A nanobody against a bacterial isopropylmalate/homocitrate/citramalate synthase

The starting design was a nanobody modelled against a bacterial protein annotated as an isopropylmalate/homocitrate/citramalate synthase. All structures and binding effects here were predicted by computation, and none was measured. Residues are numbered sequentially along each chain, without an antibody numbering scheme.

Target sequence: MKGVEIVKAYYNSFNQKDWQGMLDLLDENIRHESNQGDVRVGKEKFTAFLQKMDESYEETLTDMVFLAEETGTRVAVEFVVNGIYKKGEEGLPEAHGQTYVLPAGAFLEVKDGKITRVTTYYNLTLWIELVSK

Starting nanobody: QVQLQESGGGLVQAGGSLRLSCVASGRTDIIKAMVWFRQAPGKERKFVAAIYGGDINYAESVKGRFTISRDNAKNTVHLQMNSLKPEDTAVYYCHSMRNMFEGGYWGKGTQVTVSS

Co-folded model of the target and the binder:
Amino acid sequence: MKGVEIVKAYYNSFNQKDWQGMLDLLDENIRHESNQGDVRVGKEKFTAFLQKMDESYEETLTDMVFLAEETGTRVAVEFVVNGIYKKGEEGLPEAHGQTYVLPAGAFLEVKDGKITRVTTYYNLTLWIELVSK
Amino acid sequence: QVQLQESGGGLVQAGGSLRLSCVASGRTDIIKAMVWFRQAPGKERKFVAAIYGGDINYAESVKGRFTISRDNAKNTVHLQMNSLKPEDTAVYYCHSMRNMFEGGYWGKGTQVTVSS
Repeated sequence: MKGVEIVKAYYNSFNQKDWQGMLDLLDENIRHESNQGDVRVGKEKFTAFLQKMDESYEETLTDMVFLAEETGTRVAVEFVVNGIYKKGEEGLPEAHGQTYVLPAGAFLEVKDGKITRVTTYYNLTLWIELVSK
Repeated sequence: QVQLQESGGGLVQAGGSLRLSCVASGRTDIIKAMVWFRQAPGKERKFVAAIYGGDINYAESVKGRFTISRDNAKNTVHLQMNSLKPEDTAVYYCHSMRNMFEGGYWGKGTQVTVSS
């Protein structure tokens, strides 16, 4: 299966809130990164991230465009995040169920039919503005 | 952890200018975005401006009048406020953030009062 097909399945599972479907596509030592410098390694930490996402946010990705180089091992995705900010926590802006529309993207690596890295890029200052009115 | 201290507030006439500063100390290596919020009497805190590297965002009500800037060597963020209006009267808070999942830190605030 080409890397782009695996990445499409991964984001389709995200949009269906099928967290296990996402996890099944990941390497055991998955690197989960963001453009803020965050790094989480392994399915255990990725699972904790998904639990936090499910509790605090409801996000649906639209306008997805998938790009891959010739070998299919490196994939880029651009998309729009349509989110609801459901639950805040200390030190973040308060959550009131406000919605946001946030351009974002990701770079992924695929090896041996599994995603080995997901690096998600989003504009943090824009998110802060959108949820803080 | 991280301590944030604002300064530069005061009383100013409408149309005037003020420059706020916020100095970060402690674990400044974990600071990513620096944000100004403001809180008018009886109101919730509202976003004013944020800066993270080359990414800057402003609330619509302050675009063109306020400028956020950052001096990483001094761990300081500034808010240059021009063409001040009475509705800009508020306590201005400095805030630091890492990402949308982890909470950040608040300063104690500095009062800005704009008289007509």

The nanobody's CDR1, CDR2 and framework Phe47 lay against the target helix running from Leu124 to Glu129. From CDR3, Met97 touched target Trp127 and Ile128, Met100 and Phe101 reached an aromatic patch around target Tyr57, and Gly104 made a backbone hydrogen bond with target Gly91. Each mutant was compared with the working design, meaning the best one so far.

The first mutant, R98M in CDR3, was predicted to be tolerated, with no real change. Arginine and methionine both only grazed target Gln36 and Leu124, so the charge apparently mattered little in this pose. The starting design was kept.

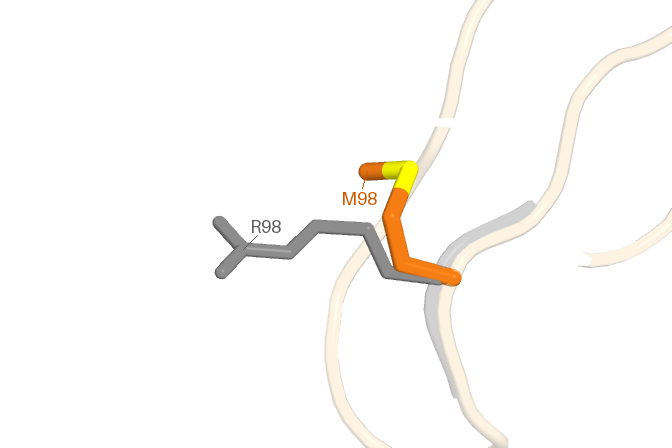
R98M, with no target residue near enough to draw; close-ups show old side chains in gray, new ones in orange and target residues in blue. In every panel, a dashed line is a polar contact in that particular model; the text counts only contacts that most of the models share.

N57R, in CDR2, was predicted to be advantageous. The asparagine had hydrogen-bonded to target Thr125, Glu129 and the backbone of Leu126. Arginine gave up the backbone bond but kept the Thr125 bond and the packing, and it formed a salt bridge with Glu129, a plausible source of the gain. Framework Lys46 and Phe47 also gained hydrogen bonds to the target's C-terminal backbone. This became the working design.

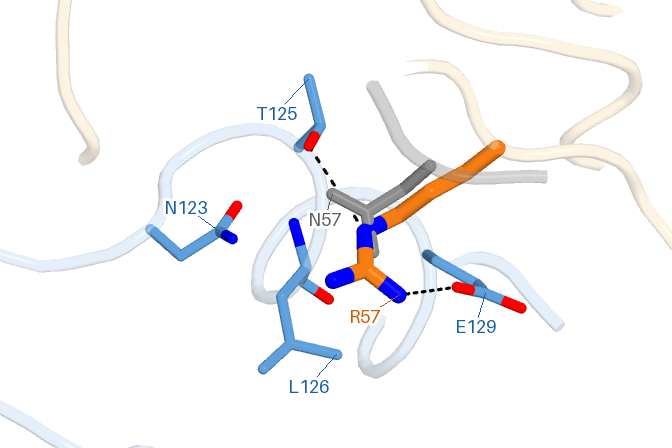
N57R beside target Asn123, Thr125, Leu126 and Glu129.

For R57E/F101M, the prediction was damaging. Glutamate lost the Thr125 bond and the salt bridge, and put a negative charge beside target Glu129. In CDR3, Met101 kept the phenylalanine's contacts with target Phe49, Lys52, Met53 and Tyr57. Charge repulsion seemed the likelier cause, though the substitutions were not separated.

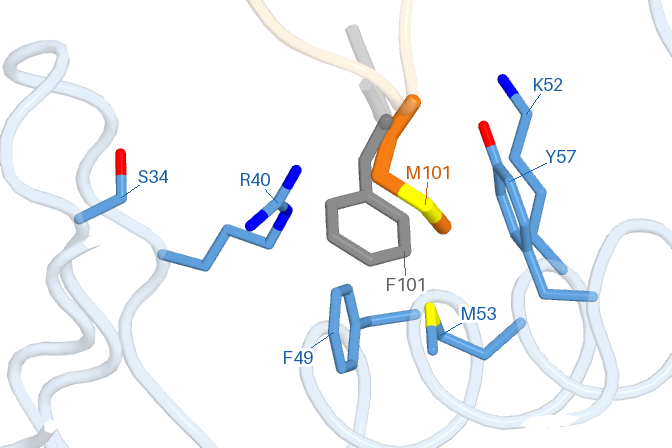
F101M among target Ser34, Arg40, Phe49, Lys52, Met53 and Tyr57.

Y52F/R57N/R98Y was also predicted to be damaging. Without its hydroxyl, CDR2 residue 52 lost a hydrogen bond to target Gln36. Asn57 recovered its original bonds at the expense of the Glu129 salt bridge. Arg98, which in the working design now paired with target Asp38, became a tyrosine that merely packed there. Undoing N57R probably contributed.

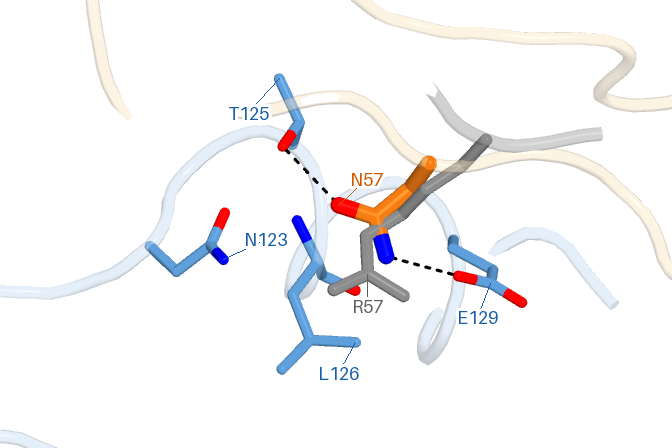
R57N beside target Asn123, Thr125, Leu126 and Glu129.

The CDR2 substitution D55Y came out as damaging in the prediction. Aspartate had hydrogen-bonded to target Asn123 and Thr125, whereas tyrosine hardly reached either. A short hydrogen-bond acceptor seemed to suit the start of the helix better than a bulky ring.

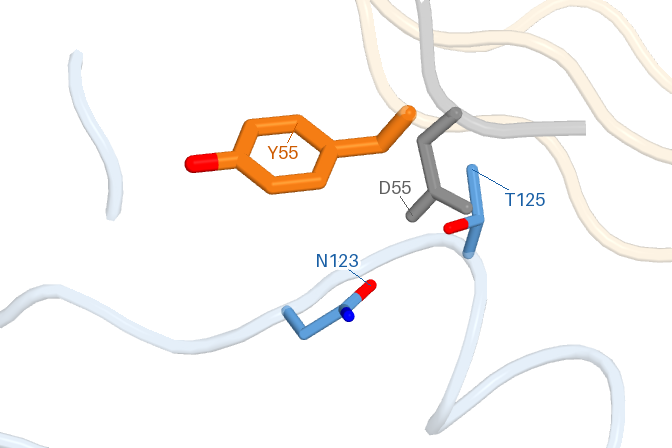
D55Y with target Asn123 and Thr125.

Y52W/N99R/F101I was predicted to be severely damaging. Previously, Tyr52 had bonded to target Gln36, CDR3 Asn99 to the backbone of target Ser34, and Phe101 had packed into the aromatic patch. The mutant could not be placed reliably on the target, so there were no new contacts to explain the loss.

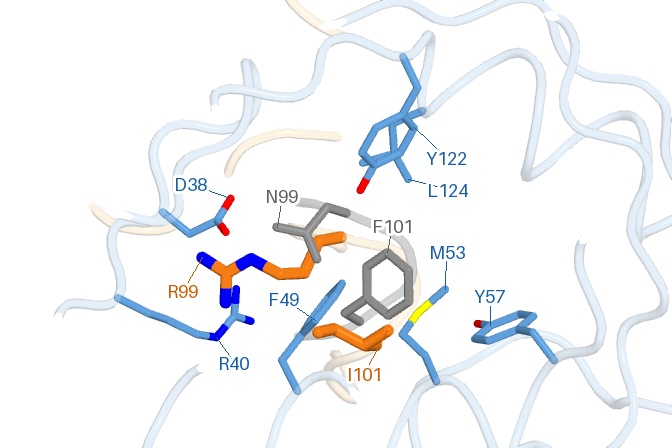
F101I and N99R, with target Asp38, Arg40, Phe49, Met53, Tyr57, Tyr122 and Leu124.

With D55L/E102Y/G103A, the predicted effect was strongly damaging. Leucine could not make the bonds from Asp55 to target Asn123 and Thr125. In CDR3, Tyr102 replaced a salt bridge to target Arg40 with a hydrogen bond and lost a bond to the Asp38 backbone. Ala103 added packing on target Glu89 and Gly91, apparently too little to offset the polar losses.

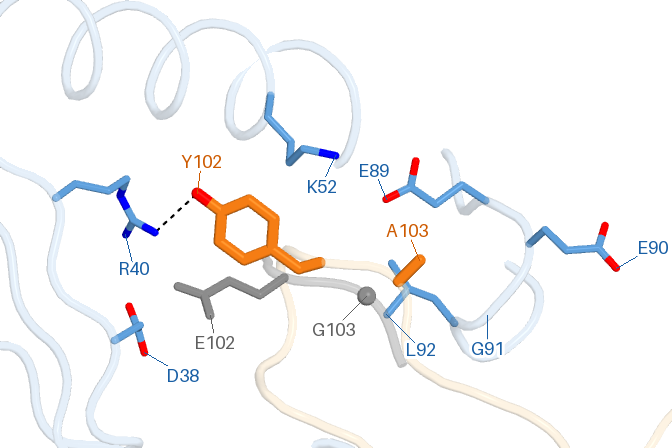
E102Y and G103A near target Asp38, Arg40, Lys52 and the Glu89 to Leu92 loop.

M100R/F101Q, in CDR3, was predicted to be advantageous. Like methionine, Arg100 packed on target Tyr57, Tyr122 and Trp127, but it also formed a salt bridge with Glu59 and hydrogen-bonded to Tyr100 and Tyr122 of the target. Gln101 gave up the contacts with target Lys52, Met53 and Tyr57, stayed on Phe49 and bonded to Ser34. The patch seemed to welcome long side chains with polar tips, although neither substitution could be credited alone. Both entered the working design.

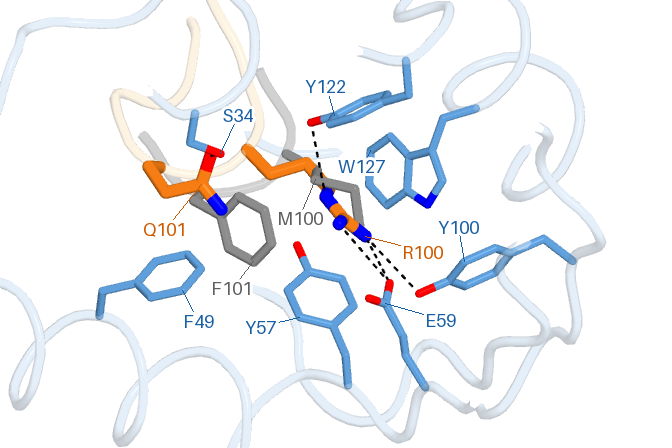
M100R and F101Q with target Ser34, Phe49, Tyr57, Glu59, Tyr100, Tyr122 and Trp127.

The prediction for A33N/M34F/Y52E was advantageous too. In CDR1, Ala33 had only brushed the helix, whereas asparagine hydrogen-bonded to target Thr125. Glu52 also bonded to Thr125, replacing the tyrosine's packing and its bond to Gln36, while Asp55 lost its own Thr125 bond. Residue 34 made no lasting target contact before or after, so any effect there was presumably indirect. All three were carried forward.

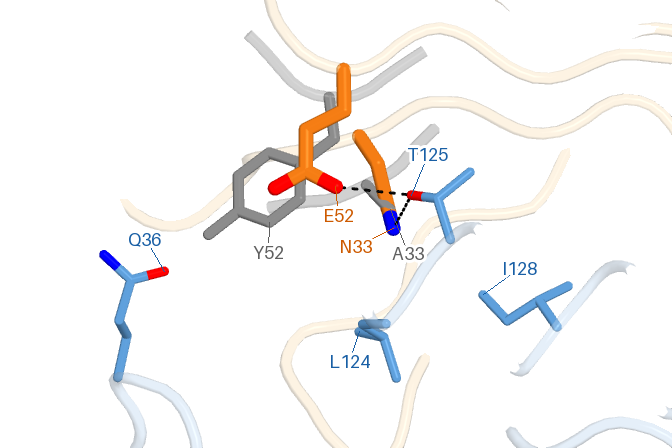
Y52E and A33N near target Gln36, Leu124, Thr125 and Ile128.

M97Y, in CDR3, was predicted to be highly damaging. Methionine had nestled among target Leu92, Leu124, Trp127 and Ile128. Tyrosine gained hydrogen bonds to Thr125 but left Leu92 and Trp127, and the binder's Asn33, Val35 and Gln101 lost contacts. A rigid, polar-tipped ring probably fitted this hydrophobic site poorly.

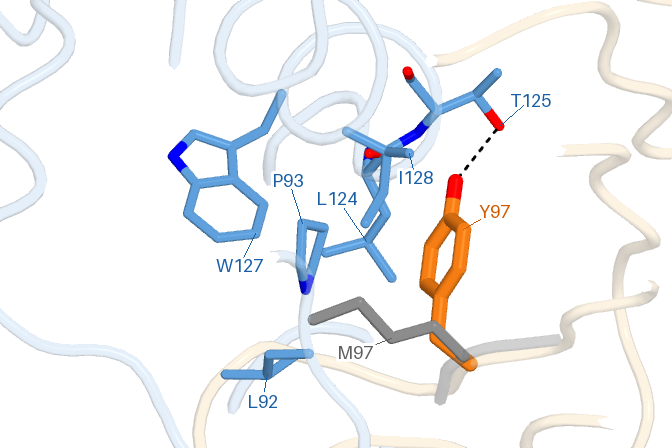
M97Y among target Leu92, Pro93, Leu124, Thr125, Trp127 and Ile128.

N33A/E52D was predicted to be tolerated, leaving things about level. Both side chains lost their bonds to target Thr125, while the binder's Phe47 and Ala50 regained packing on the helix. Those bonds therefore looked dispensable, which left the source of the earlier A33N/M34F/Y52E gain uncertain. The working design was unchanged.

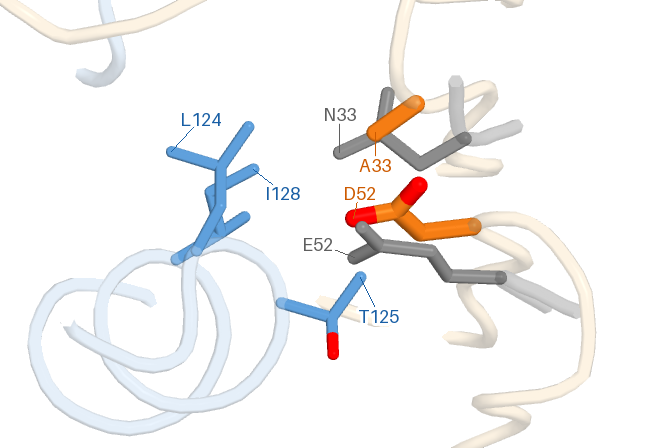
N33A and E52D near target Leu124, Thr125 and Ile128.

For D55N/G103V/G104R, the predicted result was severely damaging. Asn55 lost the aspartate's bond to target Asn123, and Val103 found no stable contact where glycine had skimmed the Gly91 loop. Arg104 packed on that loop and formed a salt bridge with target Glu89, but the backbone bond to Gly91 disappeared. Larger residues may have kept the two backbones apart, though the change at 55 could also have contributed.

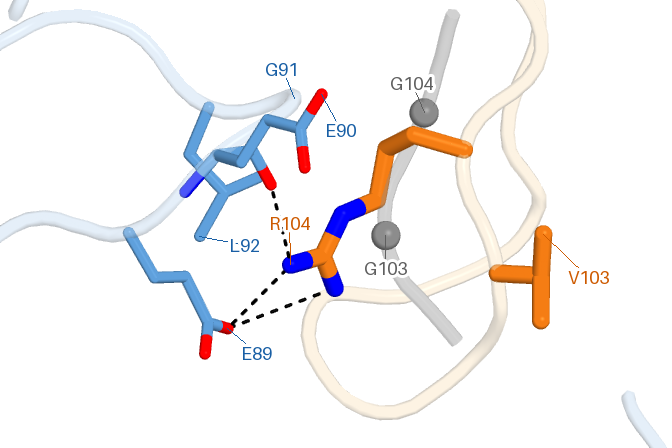
G104R and G103V beside target Glu89, Glu90, Gly91 and Leu92.

M97I was predicted to be tolerated, with no clear gain or loss. Isoleucine lost methionine's contact with target Trp127 but still packed on Leu92, Leu124 and Ile128. This suggested that Trp127 contact was optional here, and that tyrosine's difficulty lay more in its shape, its polarity or its departure from Leu92. Met97 was retained.

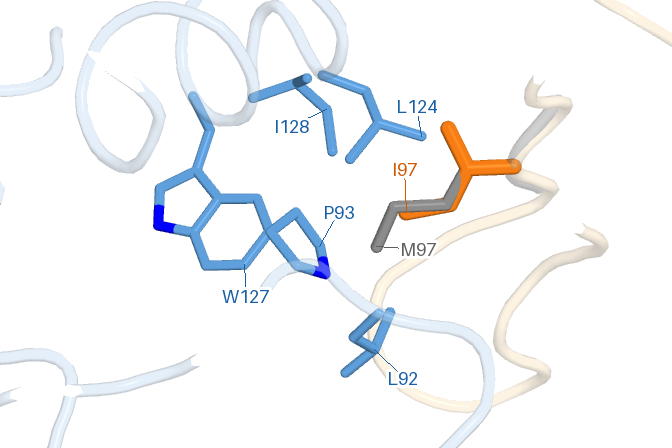
M97I among target Leu92, Pro93, Leu124, Trp127 and Ile128.

N99G/G104N was predicted to be strongly damaging. Gly99 lost the asparagine's bond to the backbone of target Ser34. Asn104 packed on target Gly91 and Leu92 but, like arginine before it, failed to keep the Gly91 backbone bond. That repetition pointed to a preference for glycine at 104, without isolating it.

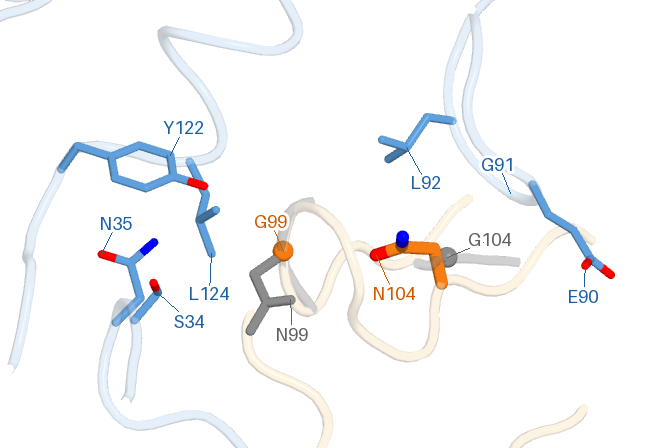
N99G and G104N near target Ser34, Asn35, Glu90, Gly91, Leu92, Tyr122 and Leu124.

The M97V/E102S mutant was damaging by prediction. The shorter valine held target Leu124 and Ile128 but reached neither Leu92 nor Trp127. Serine removed the like-charge pairing between Glu102 and target Asp38, but also lost the Arg40 salt bridge and the bond to the Asp38 backbone. Either shortening could have been responsible.

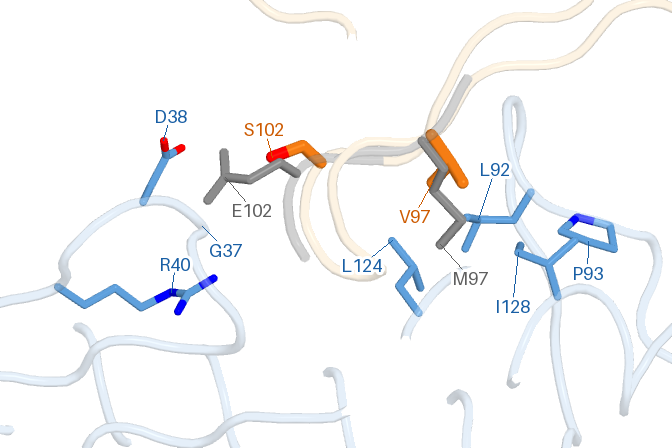
M97V and E102S with target Gly37, Asp38, Arg40, Leu92, Pro93, Leu124 and Ile128.

N33E/V35R/E102Y was predicted to be highly damaging. Glu33 lost the bond to target Thr125. In CDR1, Arg35 bonded to Thr125 and still packed on Ile128 as valine had, but brought a large charged group against that hydrophobic residue. Tyr102 packed on target Asp38 and Arg40 without glutamate's polar bonds. The binder's Glu52 and Asp55 lost hydrogen bonds as well, so no single cause stood out.

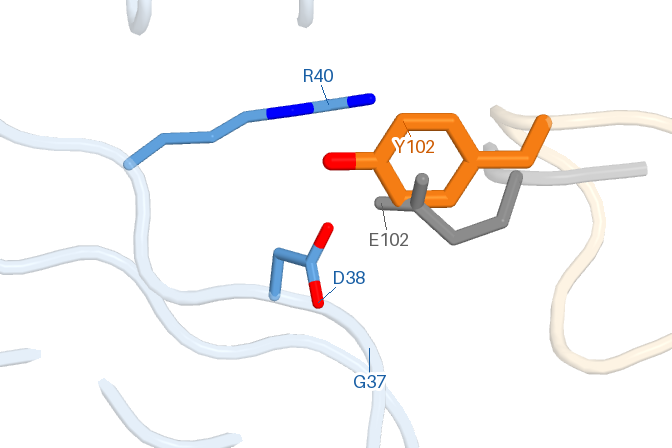
E102Y beside target Gly37, Asp38 and Arg40.

The best design overall thus carried A33N/M34F/Y52E/N57R/M100R/F101Q. It was predicted to bind far better than the start, with a confidently modelled interface.

Final nanobody: QVQLQESGGGLVQAGGSLRLSCVASGRTDIIKNFVWFRQAPGKERKFVAAIEGGDIRYAESVKGRFTISRDNAKNTVHLQMNSLKPEDTAVYYCHSMRNRQEGGYWGKGTQVTVSS

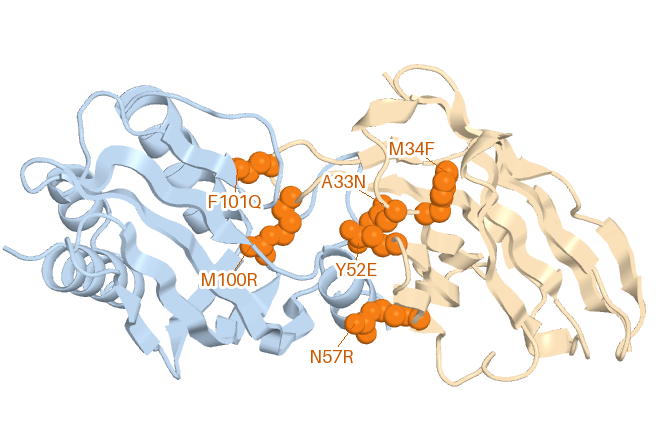
The final complex, with the target in pale blue, the binder in pale orange and side chains that differ from the start as orange spheres.

The predictions favored a binder with a hydrophobic center and matched polar contacts around it. At the center, binder position 97 suited methionine or isoleucine, reaching target Leu92, Leu124 and Ile128, with Val35 and Phe37 also covering Ile128. In CDR2, the clearest preferences were arginine at 57, facing target Glu129, and aspartate at 55, bonding to target Asn123. The Thr125 bonds from binder positions 33 and 52 appeared optional.

In CDR3, the predictions favored Arg100 and Gln101 together, engaging target Glu59, Ser34 and the neighboring aromatic residues. On evidence from combined substitutions only, they also favored keeping Asn99 for the target's Ser34 backbone, Glu102 for its Arg40, and glycines at 103 and 104 beside its Gly91 loop. They argued against tyrosine at 55 or 97 and, less directly, against a negative charge at 57, arginine at 35, or trading the Gly104 backbone bond for side-chain contacts.